Student: How does a helical minibinder grip a surface that mixes greasy side chains, which favor burial, with acidic ones, which favor water? The site is on a nuclear transport factor 2 family protein from Flavobacteriaceae.

The target sequence is: MENRAKKAANDLIDALIAGNVEKIENLLCDDCKIHLPFATEYGIHLESKLEALEYLKTNFGQPTCEEIIDRKSVASDETHAVVNFKGKLNKIKYEDKVYEYCVFCEVDQGKIKELYAII

The starting binder is: SEEEAVELLKEVNSEIREYLQSVVEKVEKAEAEGTGSDSDVKEMLREAKKYIKRKFREFRRQIRRNQ

Computed backbone of the complex, before any changes:
Amino acid sequence: MENRAKKAANDLIDALIAGNVEKIENLLCDDCKIHLPFATEYGIHLESKLEALEYLKTNFGQPTCEEIIDRKSVASDETHAVVNFKGKLNKIKYEDKVYEYCVFCEVDQGKIKELYAII
Amino acid sequence: SEEEAVELLKEVNSEIREYLQSVVEKVEKAEAEGTGSDSDVKEMLREAKKYIKRKFREFRRQIRRNQ
């Protein structure tokens, strides 16, 4: 049986790649916080599900043709997970090359409560 | 100064990425060897969150000094 935190984190990544906005919405706590601390000089900090959905729909609201390589994940106590993977996402200003991504999640009853994405 | 901020951002990003890669490797090794406890993994992930938040605070402090 897969750990609920690991499942939630990996499902979110899969939904982002597929552009599945409905799935993304179902994976987020209403009071979730999503942090992209290095997306800009001051970071992007989304302090609610509504803010998060607005950002994610704009940047991940359609299927992307991304190559995902070597995805690895670990979790603790169904509350925290880390997912590392390699690939590229078309919706962000990335160079046309393979990047390494790390996502740290805090999960509450199978939904994302807080997330840090490190590019 | 903008160029300096971008380079610092890349360095801190790389440091955090390497840290999280190391955490995953340690947990996977412990699980494969049967040597890691659930409480050890929980502590490592709690410390990882603290690390990320600390590095971001340090990065922002450094940017403010350069403004």
């Amino acid at each position: 049986m897969e750990n609920r935190a690991k499942k939630a984190a990996n499902d979110l990544i899969d939904a982002l790649i597929a552009g599945n906005v409905e799935k993304i919405e179902n994976l987020l706590c209403d009071d979730c916080k999503i942090h992209l601390p290095f997306a800009t000089e001051y970071g992007i900090h989304l302090e609610s599900k509504l803010e998060a959905l607005e950002y994610l729909k704009t940047n991940f609201g359609q299927p992307t043709c991304e190559e995902i390589i070597d995805r690895k994940s670990v979790a603790s106590d169904e509350t925290h997970a880390v997912v590392n993977f390699k690939g590229k996402l078309n919706k962000i200003k990335y160079e046309d090359k393979v990047y390494e991504y790390c996502v740290f999640c805090e999960v509450d009853q199978g939904k994302i409560k807080e997330l840090y994405a490190i590019i | 100064s903008e160029e300096e901020a971008v380079e610092l951002l890349k360095e801190v990003n790389s440091e955090i990425r390497e840290y999280l890669q190391s955490v995953v490797e340690k947990v996977e090794k412990a699980e494969a060897e049967g040597t890691g406890s659930d409480s050890d993994v929980k502590e490592m992930l709690r410390e990882a969150k603290k690390y990320i938040k600390r590095k971001f605070r340090e990065f922002r402090r450094q940017i403010r000094r350069n403004q």

Tutor: It lays two helices across the target's strands and neighboring loops. Every structure and binding outcome here is a computed prediction, without experimental support. Each candidate is compared with the parent sequence, the best design so far.

Student: Would you expect N13I/R17K/V24I to help this binder engage the target?

Tutor: No, it should hinder engagement. Binder Asn13 and Arg17 both hydrogen-bond to the backbone of target Ile119. Isoleucine's side chain cannot, and Lys17 bonds to the target's Glu100 backbone instead. Binder Ile24 adds contact with target Asn84, but Leu20 loses its backbone bond there. The lost bonds may outweigh the new packing.

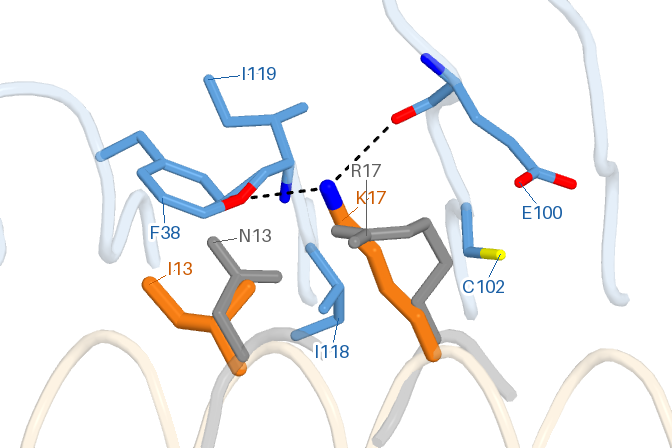
R17K and N13I, with old side chains gray, new ones orange, and target residues including Phe38, Glu100 and Ile119 blue. In every panel, a dashed line is a polar contact in that particular model; the discussion ignores those that don't recur across predictions.

Student: Relative to the parent sequence, would V41G/I52E be expected to raise or lower binding?

Tutor: Lower it sharply, most likely, and no reliable complex emerges. In the parent, binder Val41 rests on target Ser76, and Ile52 on target Phe104 and Tyr116. A carboxylate probably suits that aromatic patch poorly, and glycine may also loosen the helix.

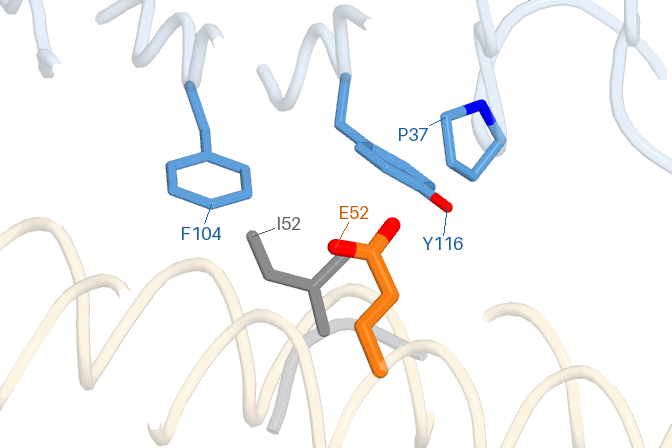
I52E beside target Pro37, Phe104 and Tyr116.

Student: How does E28F/L45A alter the interaction?

Tutor: It is predicted to be greatly diminished, with the binder's placement uncertain. Binder Glu28 only grazes the target, whereas Leu45 nestles against target Ala75, Ser76 and His80. Shrinking that leucine is the likelier culprit, though the mutations are not separated.

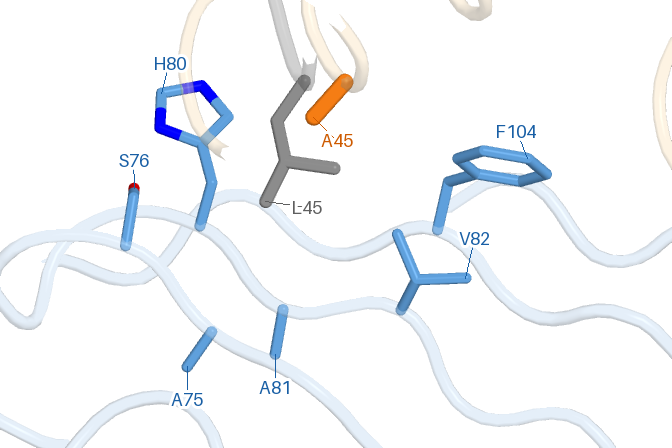
L45A near target Ala75, Ser76 and His80.

Student: Is the binder predicted to bind better or worse after E2F/E28Q?

Tutor: Neither, it should be similar. Binder Glu2 sits near the like-charged target Glu41, and Phe2 removes that pairing without finding a lasting contact. Binder Gln28 settles against target Val74, to no evident net benefit.

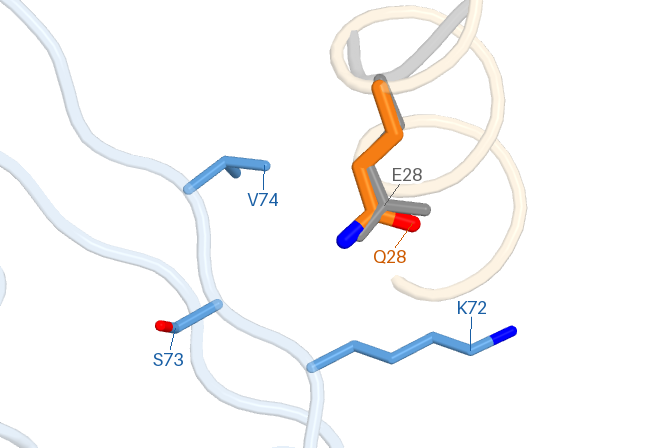
E28Q beside target Lys72, Ser73 and Val74.

Student: Would you expect E2R/V41Y to help?

Tutor: No, predicted engagement seems unaffected. Binder Arg2 forms no stable pair with target Glu41, and Tyr41 merely brushes target Ala75 and Ser76, where valine packed on the serine. Both positions appear peripheral.

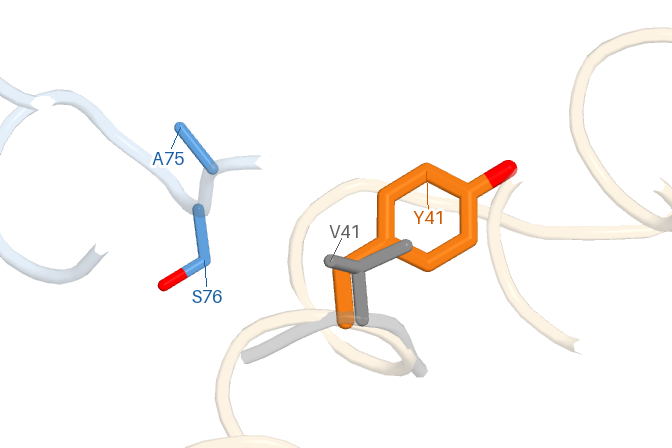
V41Y beside target Ala75 and Ser76.

Student: Would Q21I/E28Q be expected to raise or lower binding?

Tutor: Raise it, most likely, so this candidate becomes the parent sequence. Binder residue 21 trades a hydrogen bond with target Glu100 for packing against it, and Gln28 leans on target Lys72. An exposed hydrogen bond competes with water, so nonpolar contact may be worth more. Since E28Q brought no gain alongside E2F, Q21I is the likelier contributor.

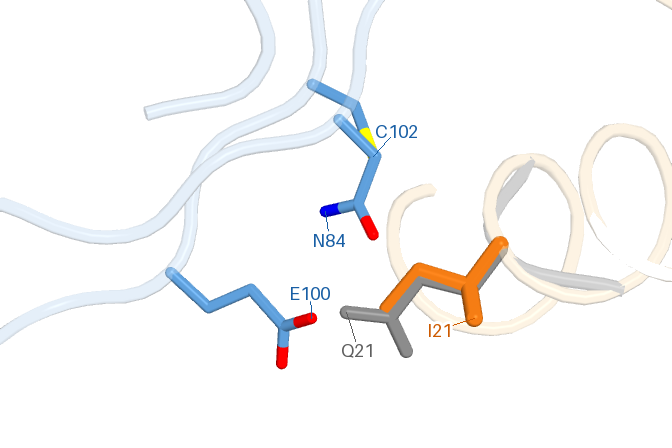
Q21I near target Asn84, Glu100 and Cys102.

Student: How does K42N/F56M alter the interaction?

Tutor: It leaves the modelled interaction essentially unaltered. Binder Asn42 replaces a salt bridge to target Asp77 with hydrogen bonds to Ser76 and Asp77. Binder Met56 keeps target Pro37 and reaches Tyr116, but gives up Phe38, Tyr42, Gly43 and His45. The gains may offset the losses.

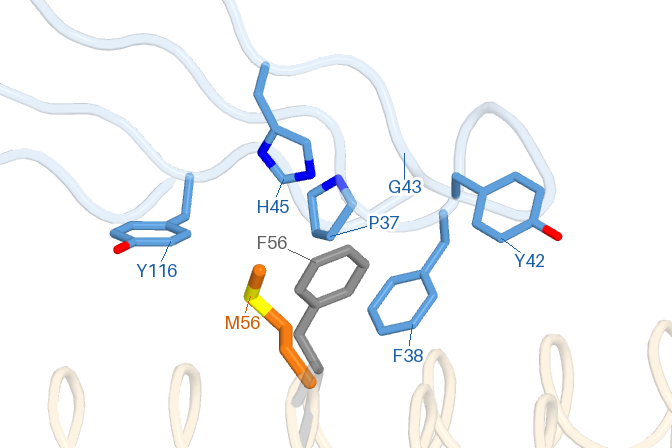
F56M among target Pro37, Phe38, Tyr42, His45 and Tyr116.

Student: Is predicted binding better or worse after A48M/K53L?

Tutor: Worse, apparently. Binder Met48 extends from target Phe104 to Val82, and Leu53 packs on target Tyr116, which lysine only skimmed. Yet binder Ile52 loses Phe104. The larger residue at 48 may crowd a neighbor out of place.

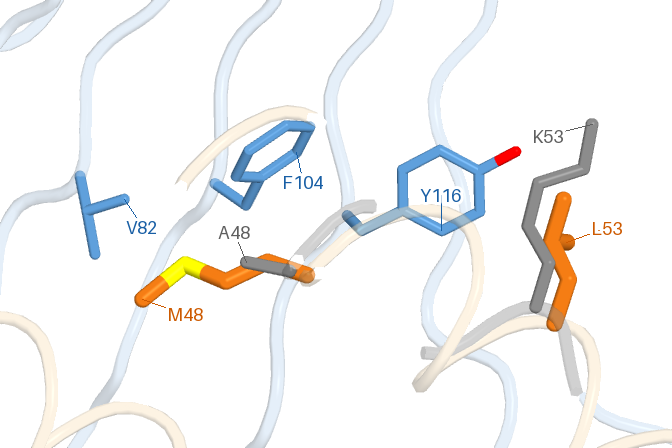
A48M and K53L near target Val82, Phe104 and Tyr116.

Student: Would you expect K42M/K49Y to help?

Tutor: No, it should hinder engagement. Binder Lys42 forms a salt bridge with target Asp77, and Lys49 with target Glu106 and Glu114. The replacements still pack, and Tyr49 hydrogen-bonds to Glu114, but neither carries a charge. Binder Arg46 picks up Asp77, apparently without making up the loss. Because K42N was tolerated alongside F56M, I suspect position 49 more.

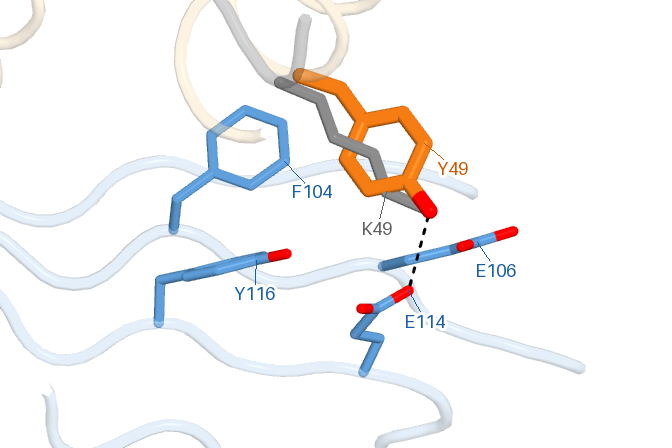
K49Y near target Phe104, Glu106, Glu114 and Tyr116.

Student: Is L45A/Q67K predicted to raise or lower binding?

Tutor: Lower it greatly, most likely. Binder Lys67 swaps hydrogen bonds to target Glu41 and Tyr42 for a salt bridge to Glu41. Ala45, however, reaches only target His80, leaving Ala75 and Ser76, and binder Lys42 loses its salt bridge. Both candidates with L45A fare very poorly, suggesting that leucine fills a space that matters.

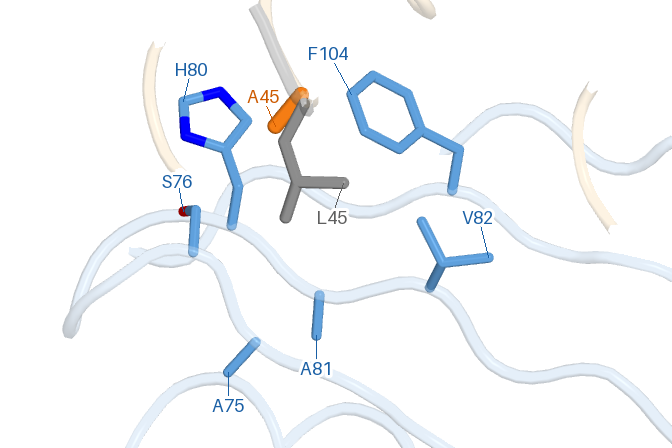
L45A beside target Ala75, Ser76, His80 and Phe104.

Student: How does V41Y/A48Y alter the interaction?

Tutor: It is predicted to be severely diminished, and no trustworthy arrangement is found. V41Y was tolerated earlier, so suspicion falls on binder position 48. Alanine there sits directly against target Phe104, probably leaving no room for a ring.

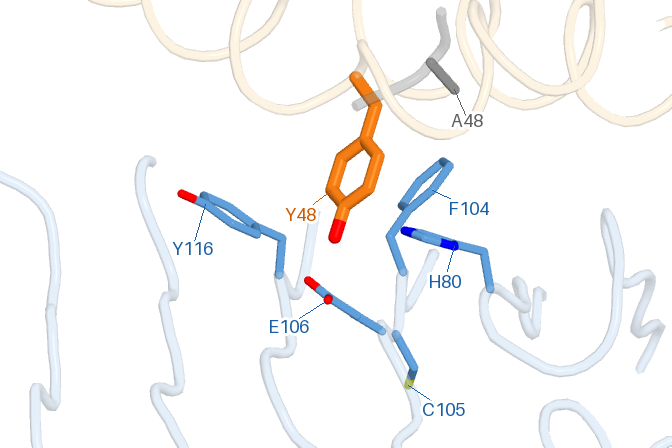
A48Y near target His80, Phe104 and Tyr116.

Student: Would the binder be expected to bind better or worse after I16V/E31Q?

Tutor: Better, by prediction, and both mutations enter the parent sequence. Binder Val16 keeps isoleucine's contacts with target Phe38 and Ile118, while Gln31 just reaches target Ala75. Elsewhere, binder Leu9 gains target Thr40, and Arg60 engages target Glu41 and Tyr42. A smaller side chain may let the helices settle, and one less acid may suit this acidic surface, but the local contacts explain little.

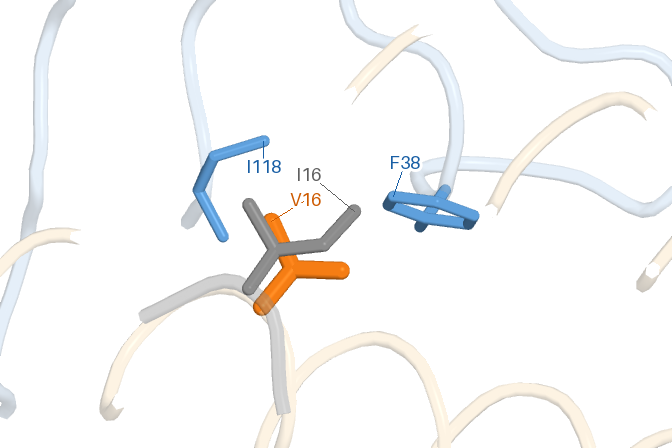
I16V beside target Phe38 and Ile118.

Student: Would you expect V12A/R17K/R46I to help?

Tutor: Yes, it should help, and this becomes the parent sequence. Binder Ala12 still touches target Phe38. Lys17 keeps arginine's packing on target Glu100, and adds a bond to its backbone and contact with Ile118. Binder Ile46 packs on target His80, where arginine had no consistent partner. R17K also appeared in a candidate that fared worse, so the credit stays with the combination.

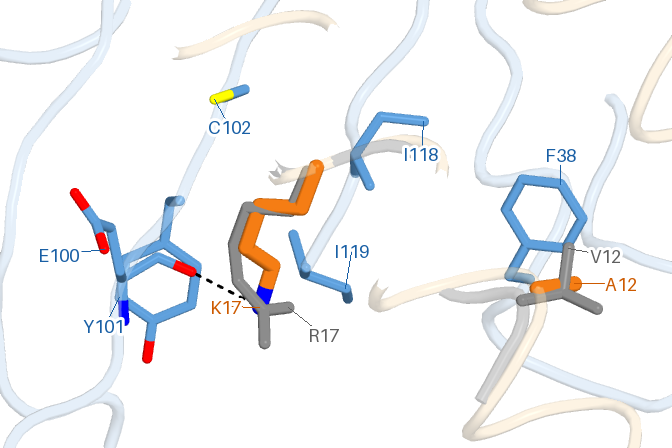
R17K and V12A near target Phe38, Glu100 and Ile118.

Student: Would D38E/F59Y be expected to raise or lower binding?

Tutor: Neither; predicted binding stays about the same. Binder Glu38 reaches target Asp77, where aspartate only grazed Ser76. Binder Tyr59 keeps the ring's packing on target Phe38 and Glu41 and bonds to the Glu41 backbone, but binder Arg60 loses its own bond there. That looks like an even exchange.

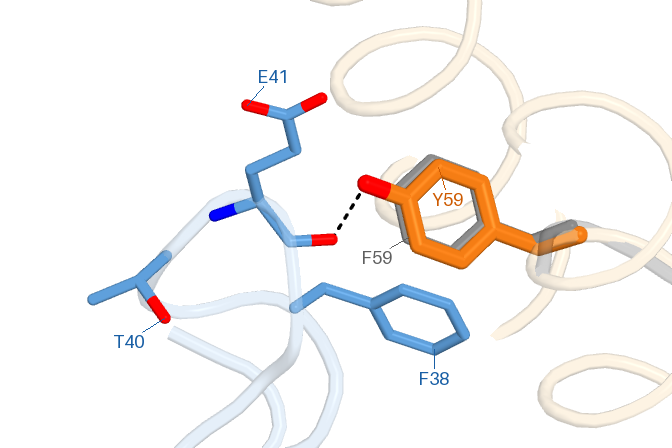
F59Y near target Phe38, Thr40 and Glu41.

Student: How does L45E/F56V/R60L alter the interaction?

Tutor: The modelled interaction is greatly diminished. Binder Glu45 hydrogen-bonds to target Ser76 but brings a negative charge close to Asp77. Val56 retains only target Pro37, losing Phe38, Tyr42 and His45, and Leu60 gives up the bond to the target's Glu41 backbone. Any of these could contribute.

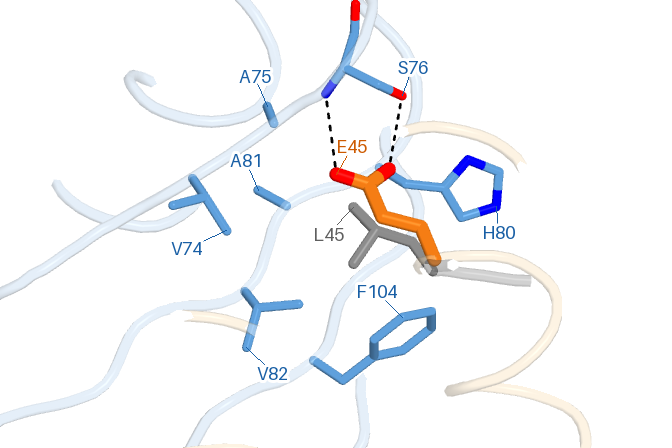
L45E near target Ala75, Ser76 and His80.

Student: Is computed binding better or worse after L9M/A12F/F59K?

Tutor: Worse, going by the prediction. Binder Met9 keeps target Thr40 but leaves Phe38, while the bulkier Phe12 still touches that ring. Binder Lys59 bonds to the target backbone at Pro37, Thr40 and Glu41, and Arg60 loses its bond. The new polar contacts may not repay the disturbed nonpolar cluster around Phe38.

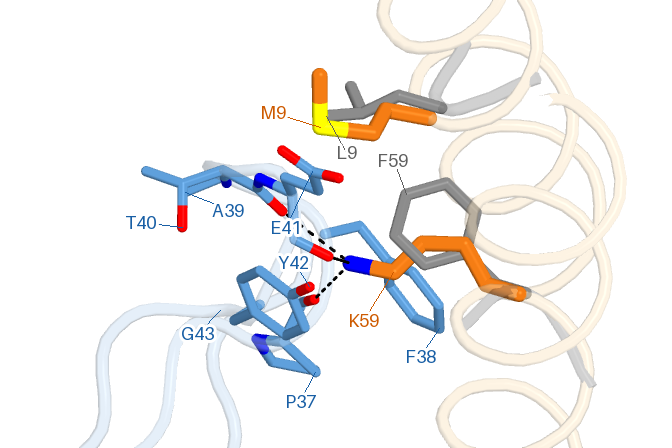
F59K and L9M near target Pro37, Phe38, Thr40 and Glu41.

Student: Would you expect Q31L/I52T to help?

Tutor: No, it should strongly hinder engagement. In the parent, binder Gln31 hydrogen-bonds to the backbone of target Ala75, whereas Leu31 finds no steady partner. Binder Thr52 loses target Phe104 and only skims Tyr116. Together with the I52E candidate, this suggests that the aromatic patch needs a substantial nonpolar partner.

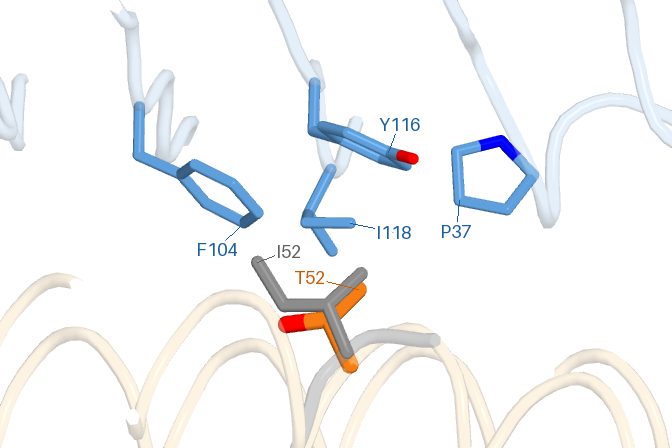
I52T near target Pro37, Phe104, Tyr116 and Ile118.

Student: Is V24F/D38L/L45W predicted to raise or lower binding?

Tutor: Lower it, most likely. Binder Phe24 spreads beyond target Val74 and Val82, Leu38 makes a backbone bond to target Ser76, and Trp45 leaves target Ala75 for Phe104, Tyr116 and their neighbors. Meanwhile binder Lys17, Leu20 and Val27 lose their packing on target Glu100, Cys102 and Val74, respectively. The big rings may prop the first helix out of position.

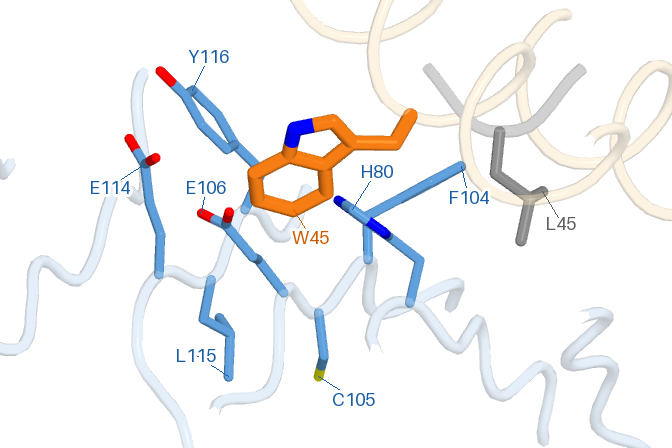
L45W near target His80, Phe104, Glu106 and Tyr116.

Student: How does L9Y/L20W alter the interaction?

Tutor: It is predicted to be greatly diminished. Binder Tyr9 keeps leucine's packing and bonds to the backbone of target Phe38. Trp20 extends from target Cys102 and Ile118 onto Val82, Phe104 and Tyr116. But binder Ile52 loses Phe104, Leu45 loses Ala75, and Lys49 loses packing on Glu106. Tryptophan plausibly takes space that the second helix needs.

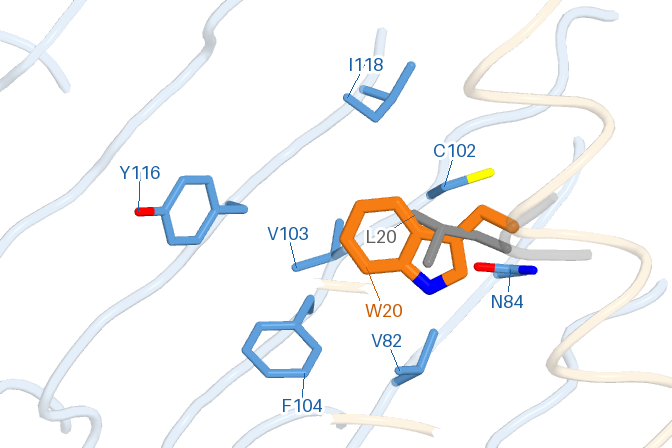
L20W among target Val82, Cys102, Phe104, Tyr116 and Ile118.

Student: Which design is best overall?

Tutor: The one carrying V12A/I16V/R17K/Q21I/E28Q/E31Q/R46I. It is predicted to bind far better than the start, and its interface is modelled with confidence.

Its sequence is: SEEEAVELLKEANSEVKEYLISVVEKVQKAQAEGTGSDSDVKEMLIEAKKYIKRKFREFRRQIRRNQ

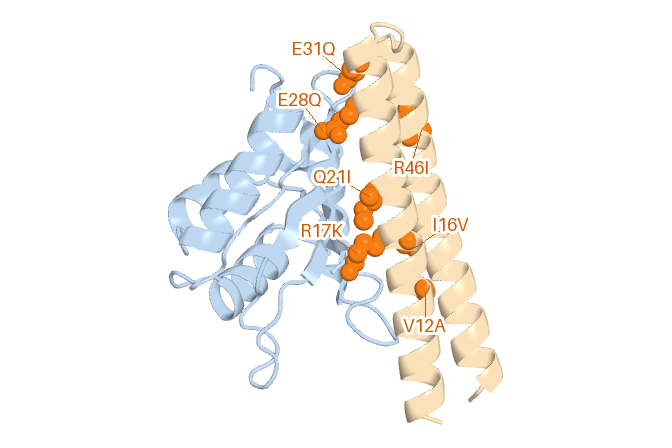
The final complex, with the target pale blue, the binder pale orange, and side chains that differ from the start as orange spheres.

Student: What does this target want from a binder?

Tutor: The predictions favor closely fitted nonpolar side chains in the middle, though mutations came in groups and individual roles are inferred. On the binder's second helix, that means Leu45 against target Ala75 and His80, a small Ala48 against Phe104, and Ile52 against Phe104 and Tyr116. On the first, it means moderately sized Leu20, Ile21 and Val24 along target Cys102, Glu100 and Val82. Target Phe38 suits a nonpolar collar of binder Leu9, Ala12, Val16, Phe56 and Phe59, with methionine at 56 or tyrosine at 59 apparently tolerated.

Around the edge, they favor binder Lys49 pairing with target Glu106 and Glu114, a polar or positive residue at 42 facing target Asp77, and Ile46 on target His80. Binder Lys17, Gln31 and Arg60 supply hydrogen bonds to the target backbone.

They argue against shrinking or charging binder positions 45 and 52, enlarging 48, and putting large rings at 20, 24 or 45. Extra contacts appear to be worth little when they displace a well-seated neighbor.